User: The target is quinol monooxygenase YgiN from Alphaproteobacteria.

Target sequence: MITEIATVEIKPGTEQEFEAAVEKASAISGVPGNYGVQLHRSIQNPTRYRVMSRWESVAHHHAFRDSPQAQEYFALVGPFLMGTPEVEHTETVLATF

Starting nanobody, numbered sequentially: EVQLVESGGGLVEAGGSLRLSCVASGLDIGKHPMAWFRQVPGQEREFVSHISGKDGSTYYADSVKGRFTISRDNAKNAMYLQMNELKPDDTAVYYCAAFVFYDYGDSSEGFKIFWGQGTQVTVSS

Co-folded model of the target and the binder:
């Protein structure tokens, strides 16, 4: 079980539309090994977001990239992105909540 | 420089057929997931069909399943969409897309979406 953390910048003034697009894209079913998504907006820089996705493994996330579900996902959210998202895969080593 | 160029659109009567082509340069389409999308002015872009970059498996939106067939020819670096039993509701601009994922440095990954210019398909009733 891993957490993917994607840092994205979006076009200023499109925050509500981007958030709605992420919600719609996250409802796409049939994504093997995905356990959920959280979207966090930076308080300090409100056009910057963190997309936190829980995956069974890094391999499941990479298989998603090749899937039709990923293409639908990125077609929905891609119009709002400024630049290339920065992605890191992490393990939870401590959780107190 | 990556370029995707669609062709094969046009005017066709309902029930007819068209074959769209997407020729790529600067990218080996056999190594990346590829898709067709369509868009009616004033509406959101709609997924139509996908072909896997890994094993060539295919996937279709329910609205076109059984009527459309996606394929590719790696030697020509081209992707195709065979559209049969066309309906007025299939009228749209059709785009091919390539989804390219790559790493930045040691700790991050990224992606780019390359779109073609689009080709108009018009189905008359």
């Amino acid at each position: 079980m891993i957490t993917e953390i994607a840092t994205v910048e979006i076009k200023p003034g499109t925050e509500q539309e981007f958030e709605a697009a992420v919600e719609k894209a996250s409802a796409i079913s049939g994504v093997p090994g995905n356990y959920g998504v959280q979207l966090h907006r930076s308080i300090q820089n409100p056009t910057r977001y963190r997309v936190m996705s829980r995956w069974e493994s890094v391999a499941h996330h990479h298989a998603f990239r090749d899937s039709p579900q990923a293409q639908e996902y990125f077609a929905l959210v891609g119009p709002f992105l400024m630049g290339t998202p920065e992605v890191e895969h992490t393990e939870t080593v401590l959780a107190t909540f | 420089e990556v370029q995707l160029v669609e062709s094969g659109g046009g005017l066709v009567e309902a029930g007819g057929s068209l074959r769209l082509s997407c020729v790529a340069s600067g990218l080996d389409i056999g190594k990346h997931p590829m898709a067709w999308f369509r868009q009616v002015p004033g509406q959101e872009r709609e997924f139509v069909s996908h072909i896997s970059g890994k094993d060539g498996s295919t996937y279709y939106a329910d609205s076109v399943k059984g009527r459309f067939t996606i394929s590719r020819d790696n030697a020509k670096n081209a992707m195709y969409l065979q559209m049969n039993e066309l309906k007025p509701d299939d009228t749209a601009v059709y785009y091919c897309a390539a989804f390219v994922f790559y790493d930045y440095g040691d700790s991050s990954e990224g992606f780019k979406i390359f779109w073609g210019q689009g080709t108009q398909v018009t189905v008359s009733s």

Reply: Every structure and binding effect discussed here is computed, not measured.

User: Rate F101W+Y104L in the binder: helps, hurts, or neutral?

Reply: It helps predicted binding and becomes the incumbent, the design that edits build on. In CDR3, W101 keeps phenylalanine's contacts with target R65 and F74, while L104 trades a graze of target T84 for packing against E86. Binder M34 gains a backbone hydrogen bond to target Q71. Neither edit can be credited alone.

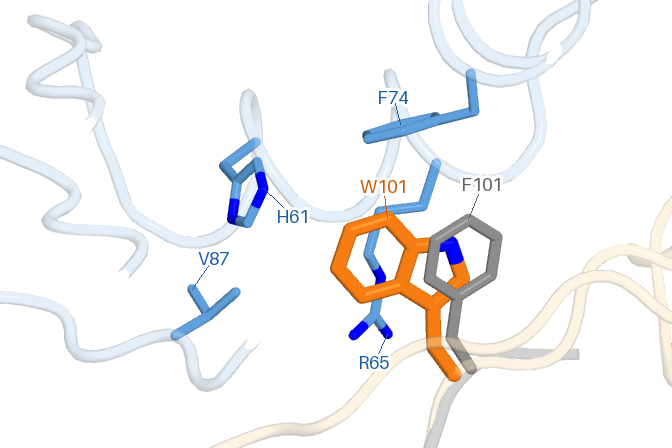
F101W beside target H61, R65, F74 and V87, with the old side chain gray, the new orange and target residues blue. Dashes in these pictures mark polar contacts in a single prediction; the text counts only contacts that most of the models share.

User: Does F99L gain or lose affinity against the incumbent?

Reply: It gains predicted affinity and is kept. This CDR3 leucine retains target Q71 and F74 and adds A70. Target Q71 now hydrogen-bonds to binder P33 instead of M34 and H50, and binder W101 bonds to target R65's backbone. The smaller side chain may let its neighbors settle closer.

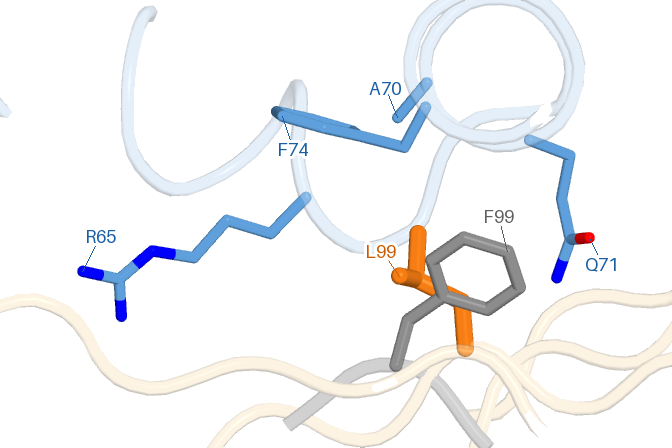
F99L with target R65, A70, Q71 and F74.

User: Can I order K54L without worrying about losing binding?

Reply: No, predicted binding drops sharply, so the incumbent stays. K54 in CDR2 rests against target D66, and its charge plausibly suits that acid. The variant cannot be placed reliably, so its contacts are unknown.

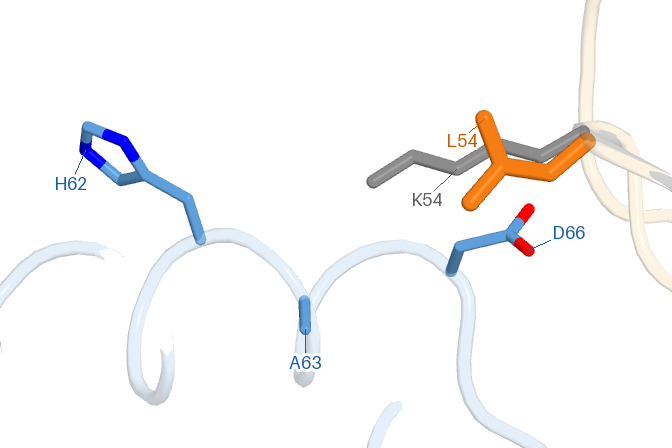
K54L laid onto the earlier pose, with target H62, A63 and D66.

User: What consequence does G110K have for binding?

Reply: Essentially none is predicted, and it is not kept. The CDR3 glycine grazes target T84; lysine packs against it without evident benefit.

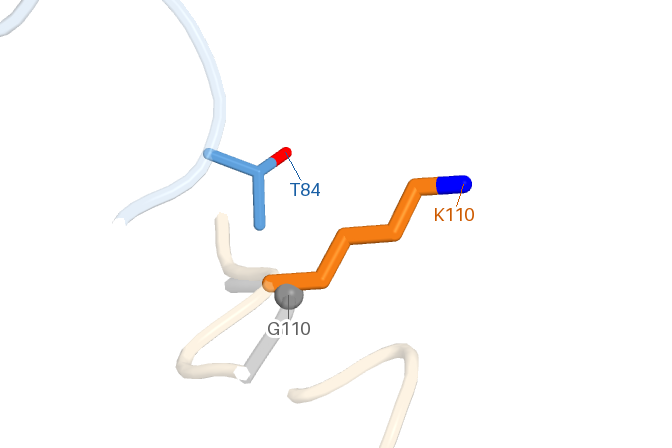
G110K with target T84.

User: Is S52K+Y59W a gain-of-affinity pair?

Reply: No, it greatly reduces predicted affinity and is dropped. In the incumbent's CDR2, S52 hydrogen-bonds to target D66 and Y59 lies against target P68. Larger residues may crowd this patch, but the variant has no dependable structure to show it.

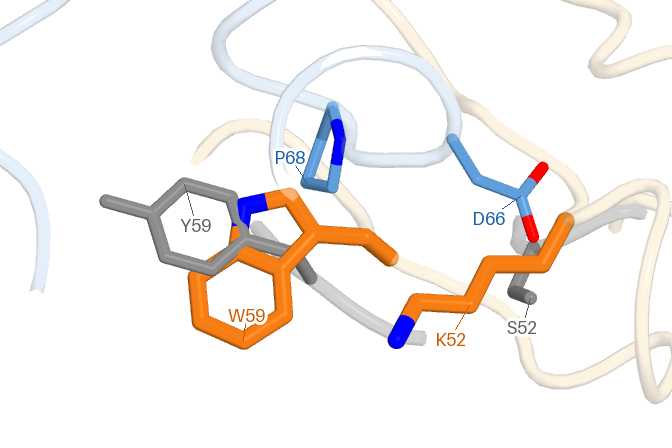
S52K+Y59W with target D66 and P68.

User: Rate I113Q: helps, hurts, or neutral?

Reply: It helps in the prediction and is carried forward. Isoleucine at this CDR3 position only packs against target F74. Glutamine keeps that contact and hydrogen-bonds to target Q71's side chain and the backbones of Q71 and A75, probably satisfying polar groups that a hydrocarbon cannot.

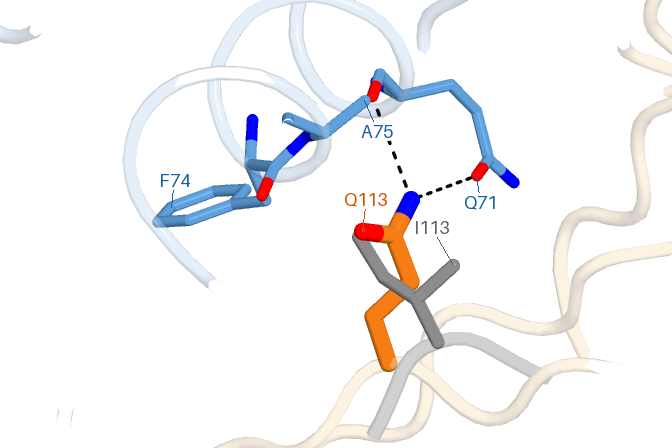
I113Q with target Q71, F74 and A75.

User: Does D106N+S108T gain or lose affinity?

Reply: Neither; predicted affinity is about the same, and the incumbent stands. In CDR3, position 106 has no lasting target contact either way, and 108 only brushes target V87.

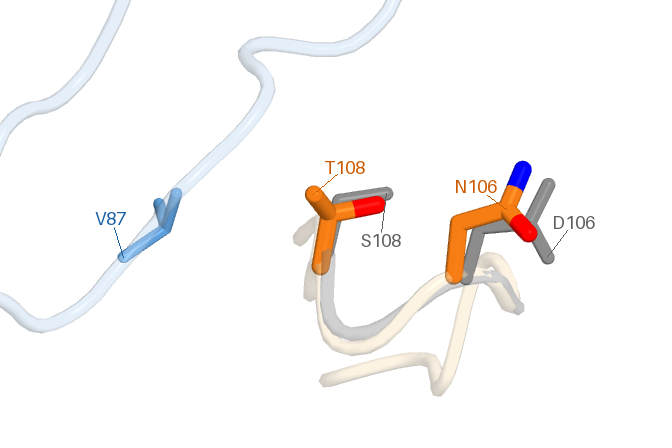
D106N+S108T with target V87.

User: Can I order W101I+Q113N without losing binding?

Reply: No, binding is expected to drop, so the pair is discarded. Binder I101 keeps target R65 but loses F74. The shorter N113 still touches target F74 and bonds to its backbone, but gives up the bonds to Q71 and A75. Either loss could be responsible.

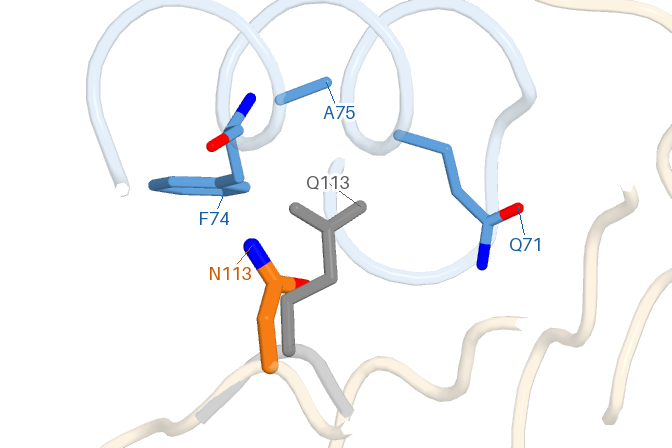
Q113N with target Q71, F74 and A75.

User: What does S108T alone do to binding?

Reply: Predicted binding is essentially unchanged, so serine stays. Even with an extra methyl group, the residue only skims target V87.

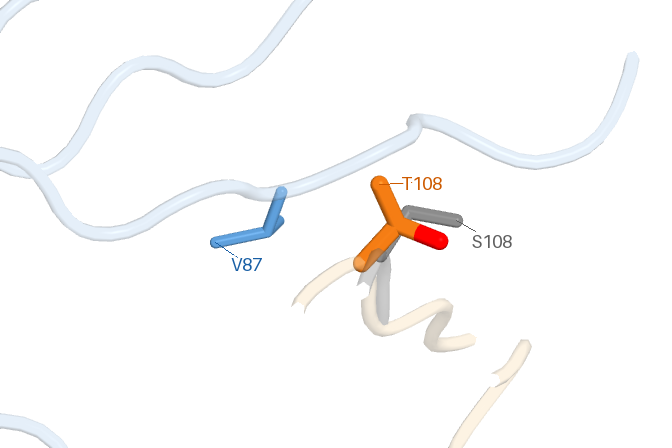
S108T with target V87.

User: Is L99I+G110S a gain-of-affinity pair?

Reply: No, computed affinity holds level, and neither edit is kept. Binder I99 covers target A70 and F74 as leucine does, plus Q71, suggesting that either aliphatic shape fits. Binder S110 adds a hydrogen bond to target P85's backbone, without net gain for the pair.

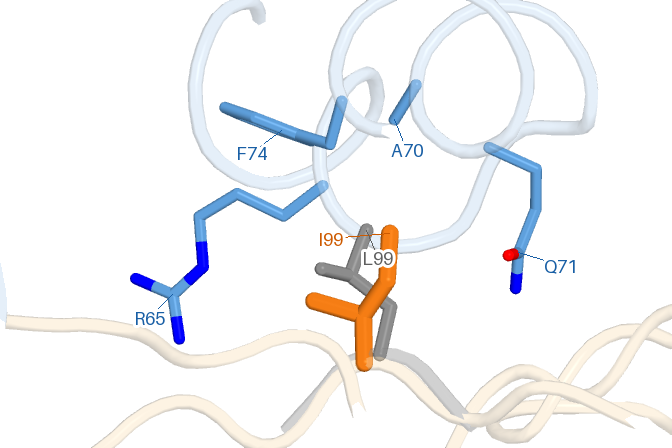
L99I with target R65, A70, Q71 and F74.

User: Rate D106N alone: helps, hurts, or neutral?

Reply: Neutral in the prediction, so the incumbent remains. Neither the acid nor the amide steadily contacts the target, which may be why the charge matters little.

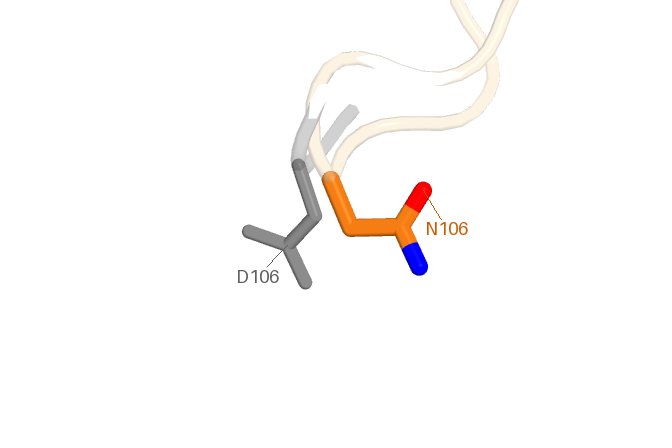
D106N, with no target residue close enough to draw.

User: Does S107G gain or lose affinity?

Reply: It gains modelled affinity and becomes the incumbent. The CDR3 serine grazes target V87, while glycine makes no stable contact, so direct contacts do not explain this. Binder W101 newly reaches target H61, perhaps because the loop bends more freely.

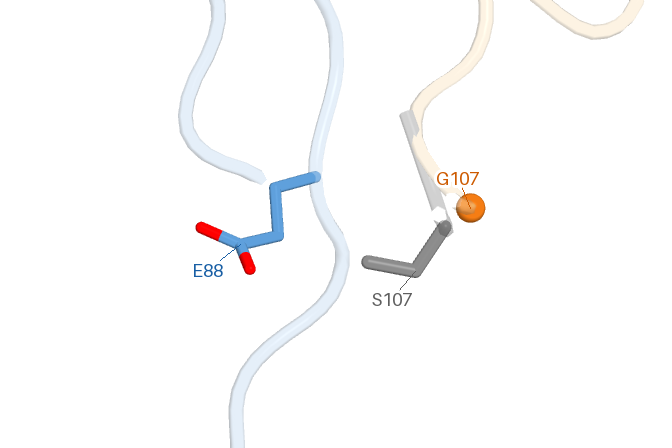
S107G with target E88.

User: Can I order E109I+Q113W without losing binding?

Reply: No, a large loss is predicted, and the candidate is rejected. E109 in CDR3 forms a salt bridge with target R65 and hydrogen bonds to H62 and the V87 backbone. The edits remove that acid and binder Q113's amide, a plausible cause, though no trustworthy pose shows the new contacts.

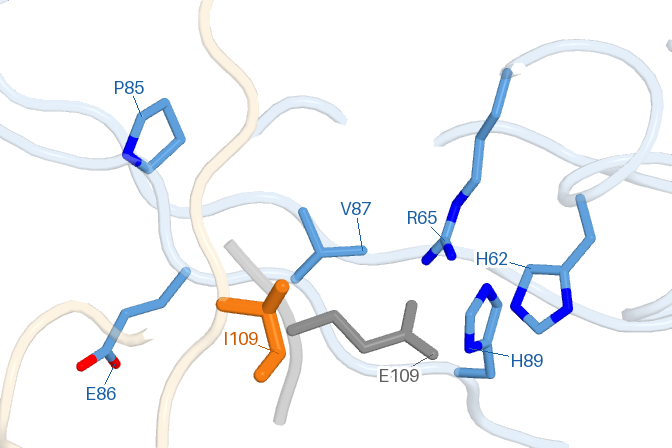
E109I laid onto the earlier pose, with target H62, R65, P85, E86, V87 and H89.

User: What consequence does L99T have?

Reply: Predicted binding weakens, so leucine stays. Threonine hydrogen-bonds to target Q71 but surrenders the packing against A70 and F74. This spot appears to favor nonpolar surface over another polar bond.

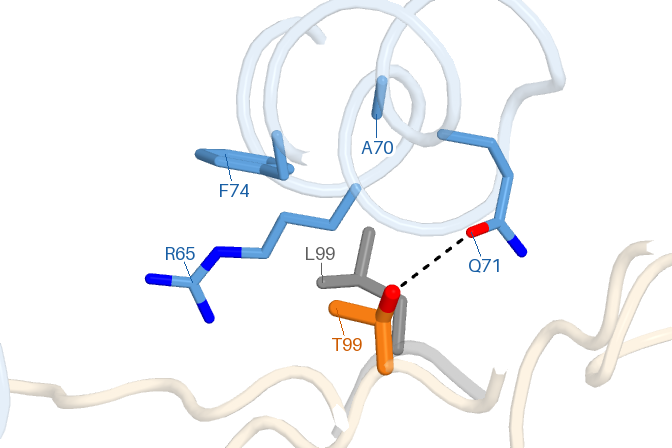
L99T with target R65, A70, Q71 and F74.

User: Is P33N a gain-of-affinity edit?

Reply: No, it reduces predicted affinity and is dropped. In CDR1, asparagine keeps proline's contacts with target D66 and Q71 and adds hydrogen bonds to D66 and the R65 backbone. However, binder S52, G53 and K54 lose their bonds to D66, so asparagine may be displacing a better network.

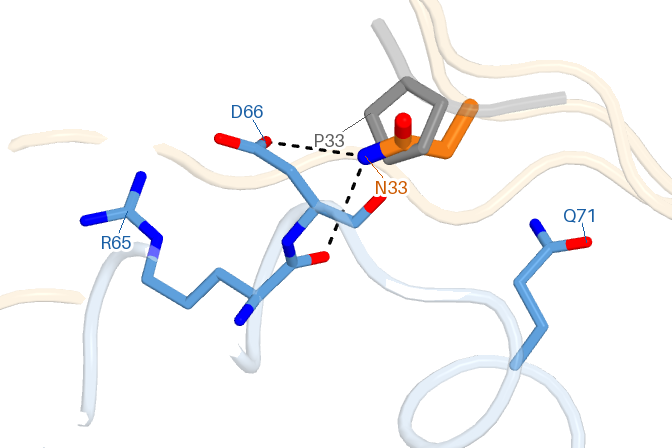
P33N with target R65, D66 and Q71.

User: Rate Y102W+S108T: helps, hurts, or neutral?

Reply: It helps predicted binding, and both edits are kept. W102 in CDR3 lies against target T84 as tyrosine does, while T108 merely brushes target E86, V87 and E88. Binder E109 loses its bond to target H62. S108T's earlier neutrality points toward tryptophan, but the contacts leave the gain unexplained.

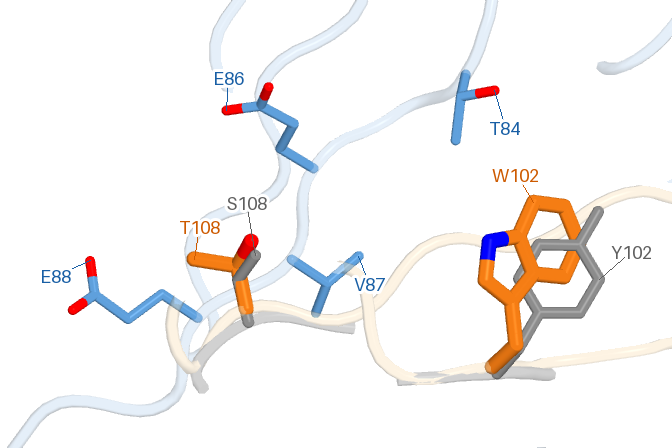
Y102W+S108T with target T84, E86, V87 and E88.

User: Does H50K+G110N gain or lose affinity?

Reply: It loses much predicted affinity, leaving the incumbent in place. K50 in CDR2 keeps histidine's contacts with target D66, S67 and P68 and adds Q71, while N110 hydrogen-bonds to target T84. Yet binder W102 and L104 lose their packing on target T84 and E86, suggesting a disturbed CDR3. Either edit could be the cause.

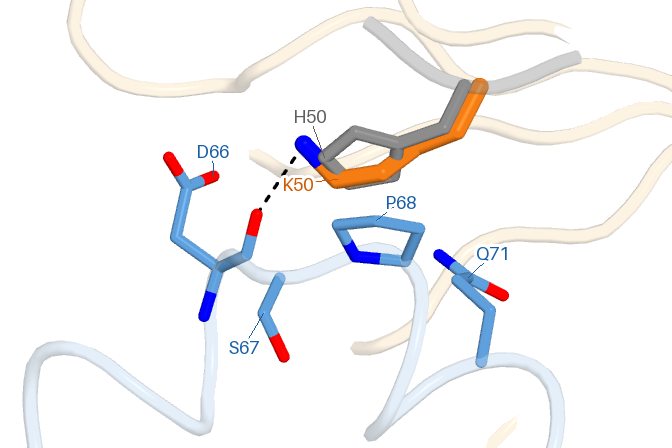
H50K with target D66, S67, P68 and Q71.

User: Can I order P33I+F111V without losing binding?

Reply: No, predicted binding falls steeply, and neither is kept. Binder I33 loses the backbone bond to target Q71, and binder S52 and G53 lose their bonds to target D66. In CDR3, V111 retains target F74 and P85, adding a backbone bond to the latter, but no longer reaches L81 or V87. Both sites may contribute.

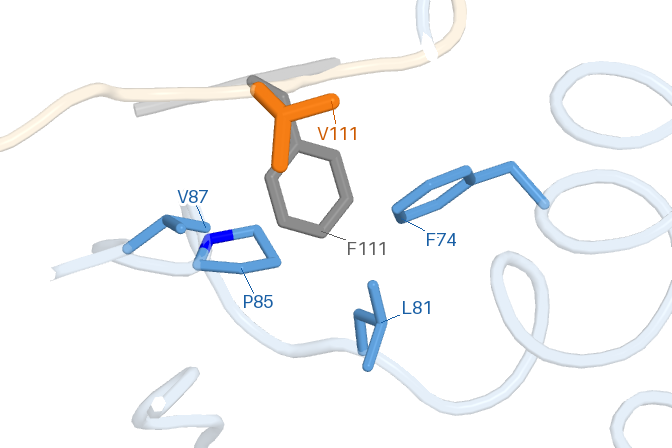
F111V with target F74, L81, P85 and V87.

User: Which candidate is best overall?

Reply: The incumbent, F99L+F101W+Y102W+Y104L+S107G+S108T+I113Q, is predicted to bind far better than the start, with a confidently modelled interface.

Final sequence: EVQLVESGGGLVEAGGSLRLSCVASGLDIGKHPMAWFRQVPGQEREFVSHISGKDGSTYYADSVKGRFTISRDNAKNAMYLQMNELKPDDTAVYYCAALVWWDLGDGTEGFKQFWGQGTQVTVSS

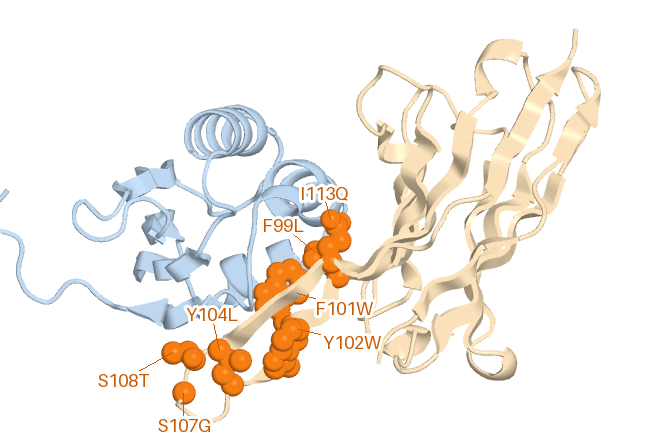
The final complex, with the target pale blue, the binder pale orange and side chains that differ from the start as orange spheres.

User: What does this target want from a binder?

Reply: The predictions favor nonpolar cover around target F74: a medium aliphatic residue at binder 99 and, judging from paired edits, large aromatics at 101 and 111. They favor glutamine at binder 113 to bond with target Q71 and A75. The best candidate also keeps E109 opposite target R65, with W102 and L104 against target T84 and E86.

Around target D66, they favor preserving binder P33, H50, S52, G53 and K54, although only 33 and 54 are tested singly. Binder 106 and 108 tolerate conservative edits, and 107 prefers glycine. Avoid replacing charged partners with hydrophobic residues, shrinking the aromatics, or adding hydrogen bonds at the expense of existing packing or the bonds to target D66.